Q: What is the target?

A: It is a winged helix-turn-helix transcriptional regulator from Selenomonas, possibly just one domain of the protein. Its partner here is a 68-residue minibinder.

Q: Here are the starting sequences.

Target: MQGQQHDFVKIAKALSDDNRLRILTSLREGEKCACELLTDLRISQPTLSHHMKILCDAGLVTCRRDRRWAYYSTDAREIDAVAEEFQARFRPVAQAACARCDGRV

Binder: GPVRKLTEEERKEIDEAAEKIEKILDEKVEKGIISEEEAQALFFAAVASIREFGQPDKVIEAVLEAVN

A model of the two together, with the target as the first chain:
């Protein structure tokens, strides 16, 4: 059972690569097989396999297998959850200036 | 660019070729001629080639030659 939230650091690391961003962007169109991604992104099979392991381990991509076919997809709810967590962690709640750095007004 | 959509006929052709390729690769893995990892790489490459260029019979023949 996967009852725990995904590690946000792992998610941030997974997003820190141009190929992985291209993969996630491509999957906005819906589920794609590995073969289609190889063609669309023009990357090698070992490269795709490497990136998919990282994305799946981070919970950003779901892999479904049918014999030798591998299908990859994203879930809007998972993407929304990541966006919400990003805002919750980093969005400023205060706008006060640093008094030591700018002590005049 | 946009992802090319396959016709029903193209999808059936790809599915039929993929089934033949799976059987070939499964046999070679079972006999120890290739590894599971090698089989998977060949499967993805073969199906990708058929999706892009067609010619399933030529791709099947190439797979057979590769795992000879």

Which site on the target is in question?

A: A surface spanning helices, strands and loops. It mixes acidic residues such as E36 and D40, basic ones such as R42, R67 and R68, and hydrophobic ones such as L38 and W69. All structures and binding effects discussed here are computed, not measured. The starting binder, which is the first baseline, has no reliably predicted placement on the target.

Q: Hypothetically, would E22L make this binder worse at binding the target or better?

A: Worse, by prediction. Leucine replaces an acidic side chain in the binder's first helix with a hydrophobic one. Neither version docks convincingly, so no contact explains the drop.

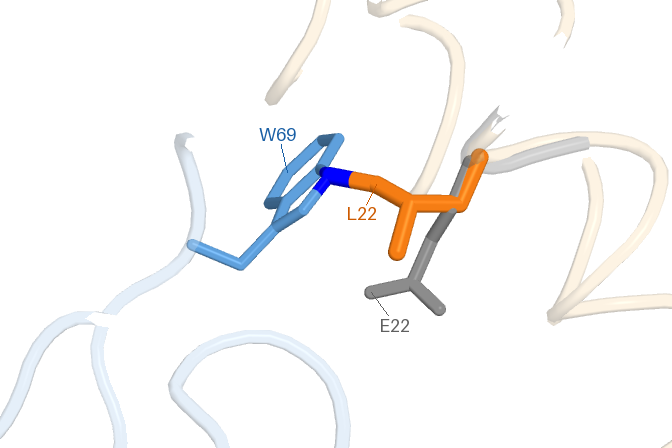
E22L near target W69, with the old side chain in gray, the new one in orange and target residues in blue. Dashes in these pictures mark polar contacts in a single prediction; only those that persist from model to model count as bonds in the text.

Q: Explain how E36Y changes binding to the target.

A: It erodes predicted binding. The binder's second helix trades a negative charge for an aromatic ring, and its placement stays uncertain.

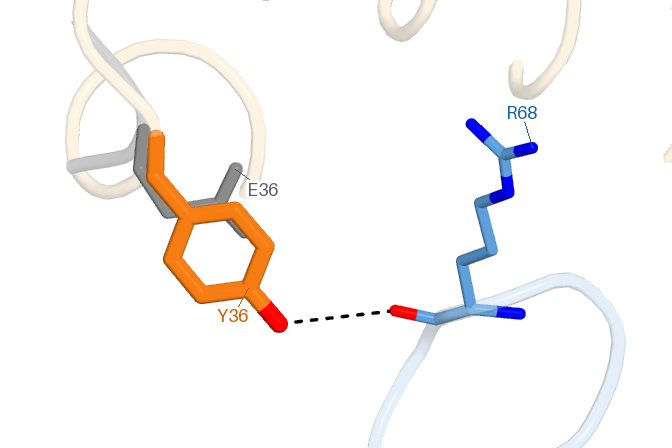
The binder's E36Y substitution near target R68.

Q: Does the D26N variant weaken or strengthen the association of the binder with the target?

A: Weakens it, in the model. Asparagine keeps aspartate's shape in the first helix but lacks its charge. With no dependable pose, the cause remains open.

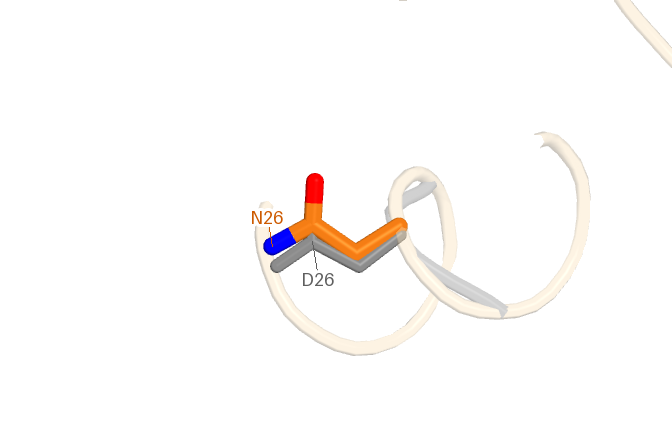
D26N, with no target residue close enough to be drawn.

Q: Could A41M give the binder a tighter hold on the target?

A: No, a looser hold is expected. Methionine adds a long, flexible, nonpolar side chain to the second helix without settling the binder anywhere.

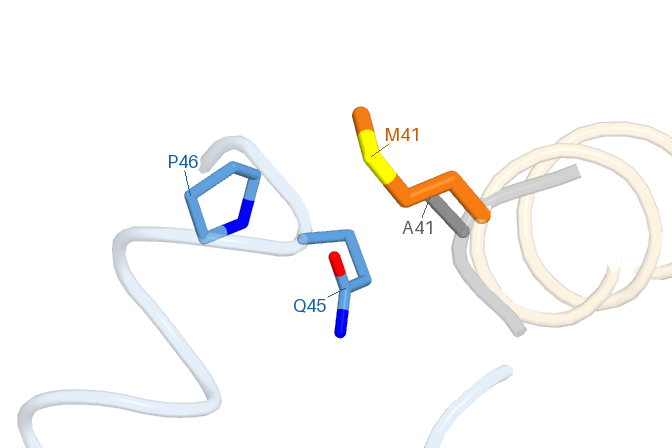
A41M near target Q45 and P46.

Q: Quick question: does Q40A make the binder bind the target better?

A: No, it is predicted to bind worse. Alanine removes a hydrogen-bonding amide from the second helix, though the docking is too uncertain to name a lost partner.

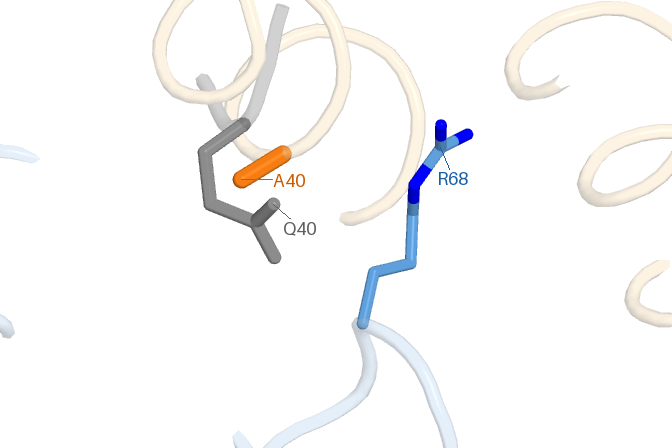
Q40A near target R68.

Q: Would A39Y+A48L, hypothetically, make binding worse or better?

A: Worse, as computed. Two alanines in the second helix become much bulkier, and a credible pose is still missing. Their separate effects are unknown.

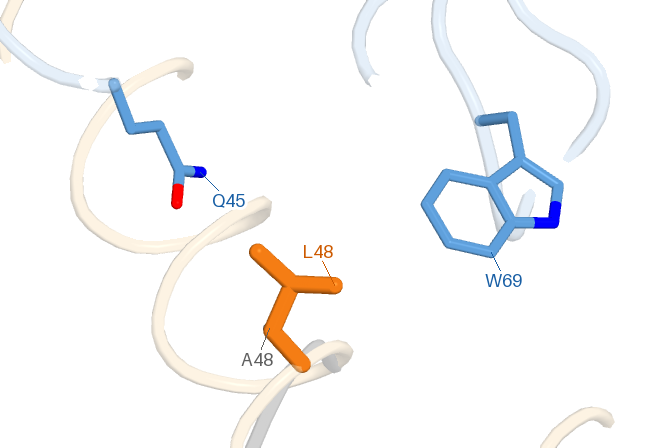
A48L near target Q45 and W69.

Q: How does V29I+E52H change binding?

A: It erodes modelled binding. The first helix gains a methylene group and the second loses an acid. There are no trustworthy contacts to implicate either substitution.

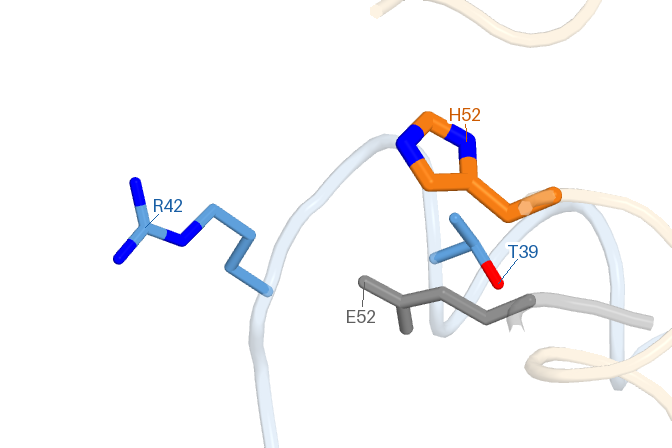
E52H near target T39 and R42.

Q: Does A41K weaken or strengthen the association?

A: Neither, by prediction. Lysine adds length and positive charge to the second helix, but the binder stays unplaced and the baseline is unchanged.

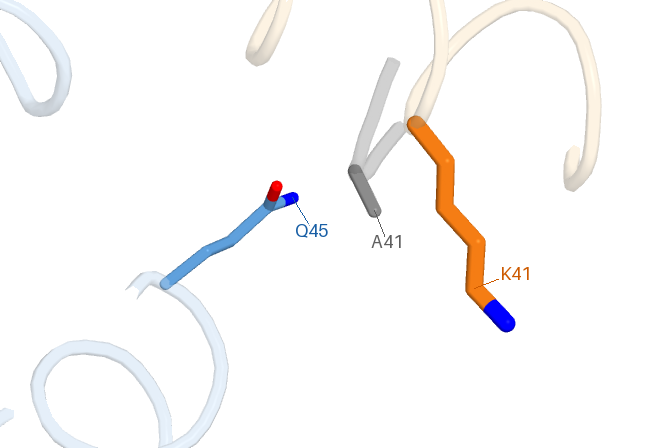
A41K near target Q45.

Q: Could E22Q tighten the binder's hold?

A: No, the predicted hold is looser. Glutamine is nearly the same size as glutamate but neutral. Since leucine also fares worse here, the charge may matter, although no reliable pose shows how.

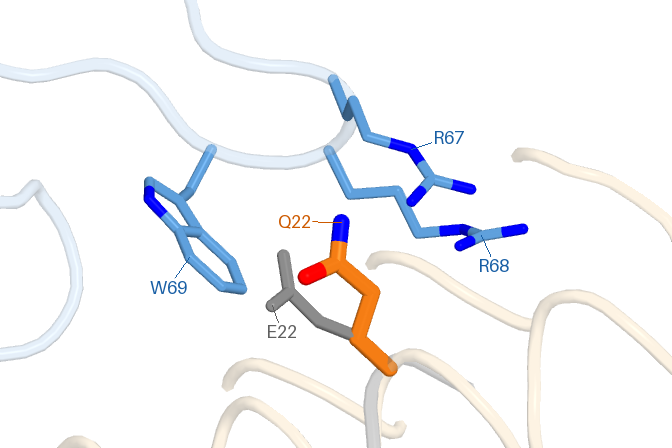
E22Q near target R67, R68 and W69.

Q: Does F44T make the binder bind better?

A: Yes, predicted binding goes up sharply. The binder now takes a well-defined position, with T44 in its second helix nestled against target A34, L38 and Q45. Threonine offers a methyl group and a hydroxyl on a compact frame, which plausibly suits this partly nonpolar, partly polar patch. Phenylalanine may simply be too large to let the helix approach. F44T becomes the baseline.

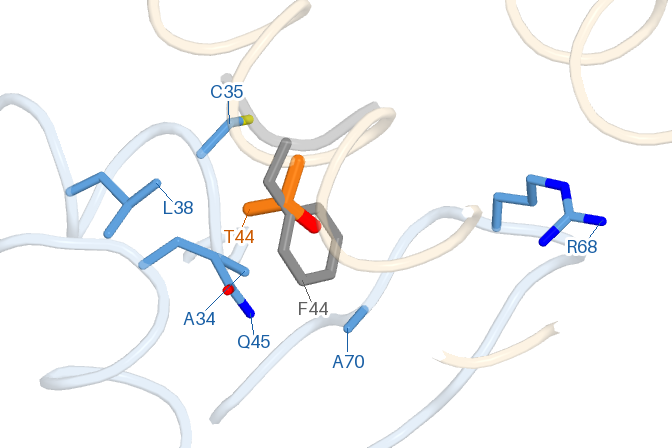
F44T among target residues including A34, C35, L38 and Q45.

Q: Hypothetically, would adding A39K+E52D make it worse or better?

A: Much worse, in the prediction, and the defined pose disappears. In the baseline, binder A39 just grazes target R68, and binder E52 forms a salt bridge with target R42. Lysine could repel R68, while the shorter aspartate could fall short of R42. Either or both may be responsible.

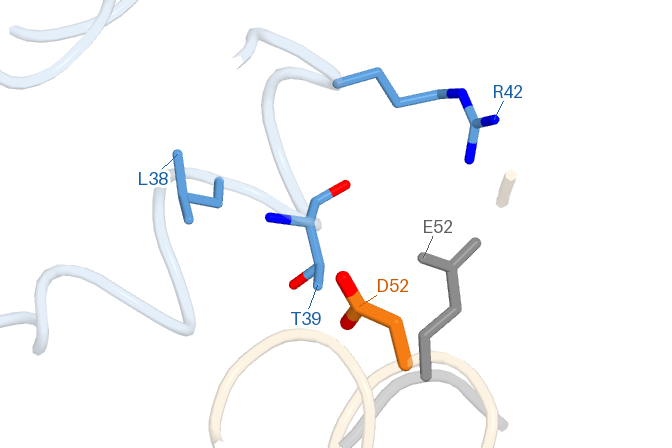
E52D near target L38, T39 and R42, overlaid on the baseline pose.

Q: Briefly, how does E22H change binding?

A: It severely erodes computed binding. Binder E22 makes a salt bridge with target R67 and lies against R68, and with histidine the binder no longer docks reliably. This pair of loop arginines seems to call for a negative charge, which histidine cannot supply.

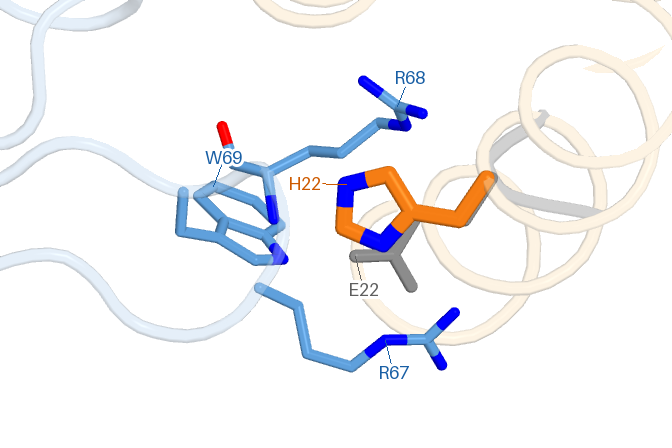
E22H near target R67, R68 and W69, overlaid on the baseline pose.

Q: Does A39K+T44S weaken or strengthen the association?

A: Weakens it greatly in the model, leaving no credible placement. Serine lacks the methyl group of binder T44, which sits against target A34, L38 and Q45. Lysine again puts a positive charge where alanine brushes target R68. A39K appears in both this design and the one with E52D, which makes it a suspect, but it is not tested alone.

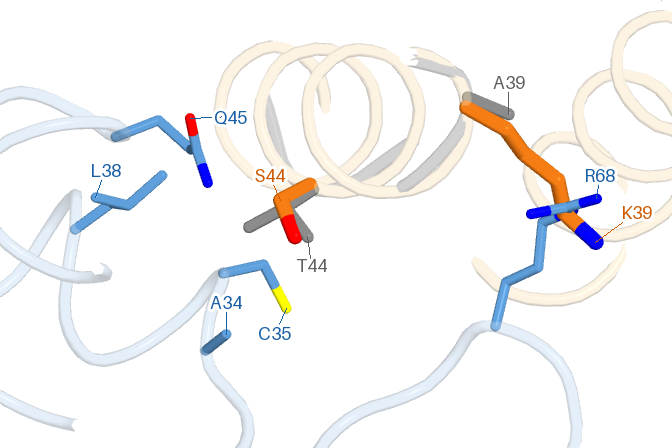
T44S and A39K with target A34, C35, L38, Q45 and R68, overlaid on the baseline pose.

Q: Could E22K+L25D give a tighter hold?

A: No, a far looser one is predicted, and the docking becomes uncertain. E22K reverses the charge that pairs with target R67. L25D removes a hydrophobic side chain resting on target R68. Aspartate might attract an arginine, but any such benefit fails to rescue this combination.

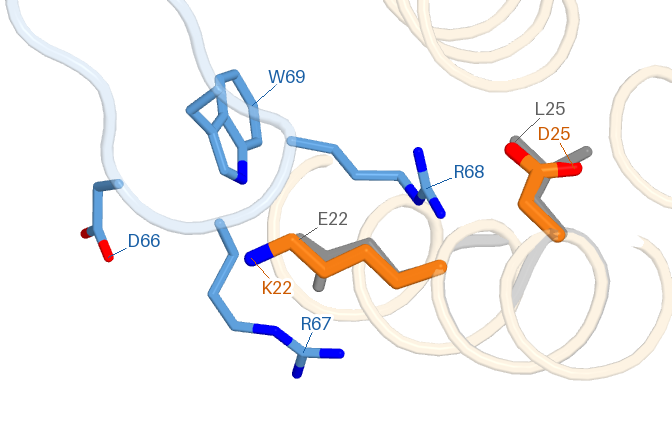
E22K and L25D near target D66, R67, R68 and W69, overlaid on the baseline pose.

Q: Quick question: does E22V+V47F improve binding?

A: No, it is expected to bind far worse, and the binder shifts. V22 touches target W69 in place of glutamate's contacts with R67 and R68. Binder position 47, in the second helix, leaves target C35 and W69 for target E36 and T39, perhaps because phenylalanine does not fit valine's space.

Binder L25 moves from target R68 to W69, while binder A18 loses W69 and binder Q40 loses R68. Binder R11 gains a salt bridge with target E36 but also approaches the like-charged target K32. Neither substitution can be blamed alone.

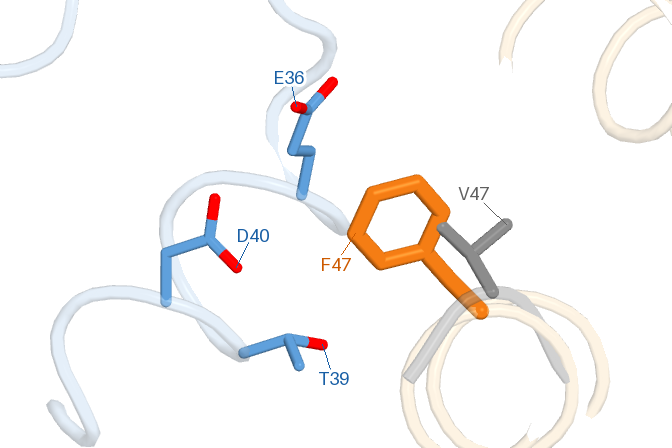
V47F near target E36, T39 and D40.

Q: Hypothetically, would V3S+V47T make the binder worse or better?

A: Better, by prediction. In the loop at the binder's N-terminus, V3 merely leans on target D40, whereas S3 hydrogen-bonds to target E29, K32 and D40. A hydroxyl seems a more natural partner for that charged patch. T47 is about the size of valine and keeps the contacts with target C35 and W69.

Binder I14 also reaches target W69, and binder E22 adds close contact with target R67. The credit belongs to the pair, and both substitutions join F44T in the baseline.

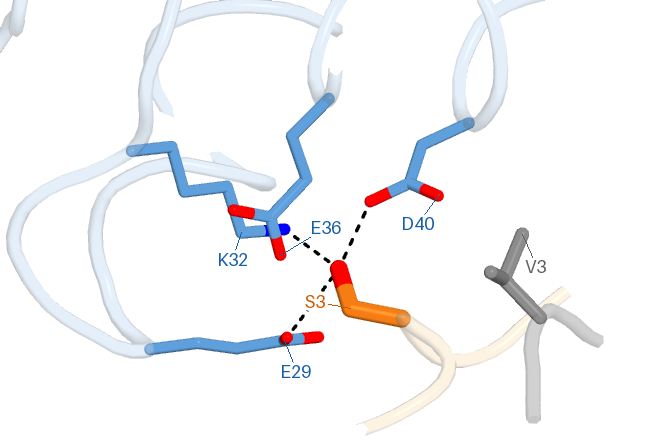
V3S with target E29, K32, E36 and D40.

Q: Explain briefly how A18Y changes binding.

A: It erodes predicted binding heavily. Tyrosine in the first helix still touches target W69, as alanine does. However, binder I14 loses W69, and binder S3 loses its hydrogen bonds to target K32 and D40. The large ring probably crowds the tryptophan and nudges the binder away from those partners.

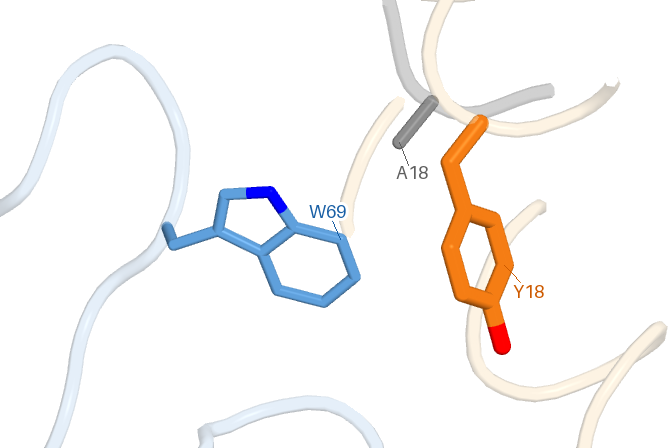
A18Y beside target W69.

Q: Does A41P weaken or strengthen the association?

A: Weakens it, as modelled. Binder A41 rests against target Q45, but proline makes only a glancing contact, and binder S3 loses its hydrogen bond to target K32. Proline lacks the backbone NH that a helix relies on, so it may distort the second helix.

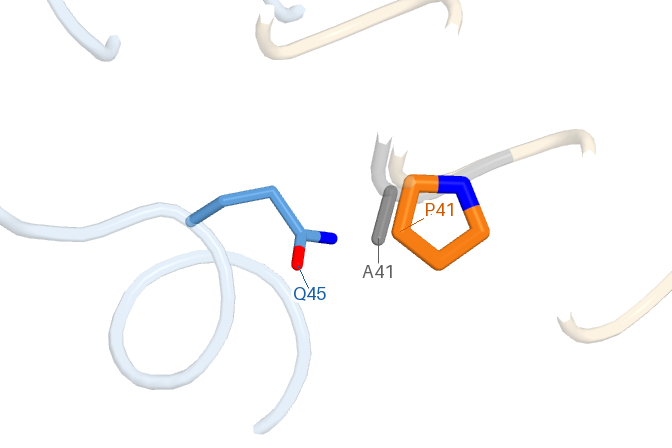
A41P beside target Q45.

Q: Could L25F give the binder a tighter hold?

A: Yes, a tighter hold is predicted. Both side chains lie against target R68 from the first helix, but an aromatic face can offer arginine a cation–pi interaction, which may help position it. Binder E22 gains a salt bridge and a backbone hydrogen bond with R68, and binder A39 now sits snugly against it. Binder Q40 gives up its hydrogen bond to that arginine. L25F is carried forward.

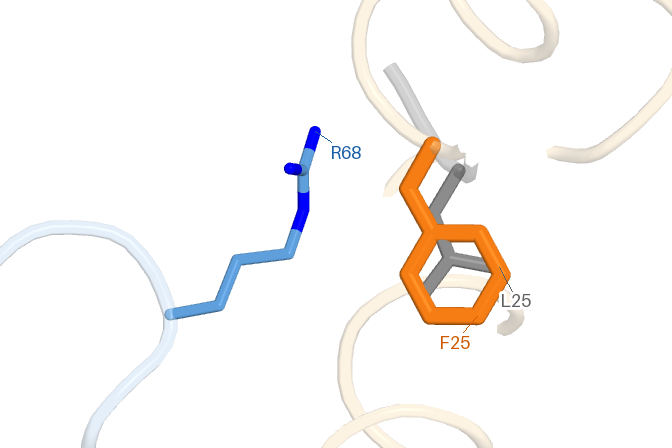
L25F beside target R68.

Q: Which design is best overall?

A: The one carrying V3S+L25F+F44T+V47T. It is predicted to bind far better than the starting binder, and its interface is modelled with confidence.

Its sequence is: GPSRKLTEEERKEIDEAAEKIEKIFDEKVEKGIISEEEAQALFTAATASIREFGQPDKVIEAVLEAVN

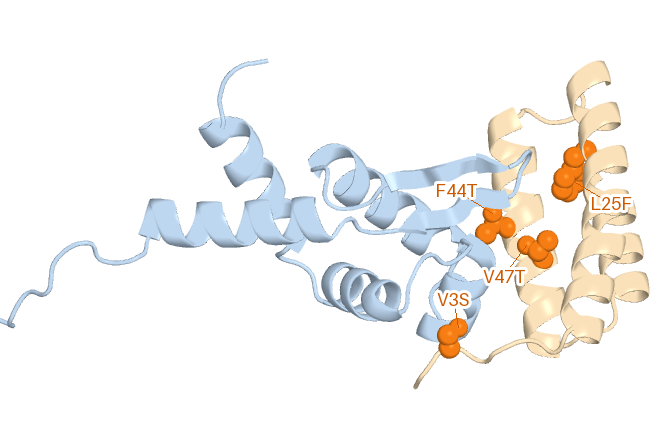
The final complex, with the target in pale blue, the binder in pale orange and the side chains that differ from the start as orange spheres.

Q: What does this target want from a binder?

A: The predictions favor a compact side chain at binder position 44, where threonine meets target A34, L38 and Q45 and brings the decisive gain. Nearby, binder T47 fits against target C35 and W69, and binder A48 against target C35 and L38.

They also favor acids and nonpolar surfaces around the target's arginines. Binder E22 forms salt bridges with target R67 and R68, and every design that replaces it fares worse. Binder D26 and E36 also pair with R68, while binder F25, A39 and F43 enclose it. Binder Q40 hydrogen-bonds to target R65. Target W69 is met by binder I14, A18, F43 and T47, with position 18 best kept small.

Polar contacts complete the interface. In the final model, binder S3 hydrogen-bonds to target E36 and D40, binder R51 pairs with target E36, and binder E52 pairs with target R42.

The predictions argue against large rings at binder positions 18 and 44, proline at 41 and loss of the acid at 22. Lysine at 39 and phenylalanine at 47 also look unfavorable, though each appears only alongside another substitution.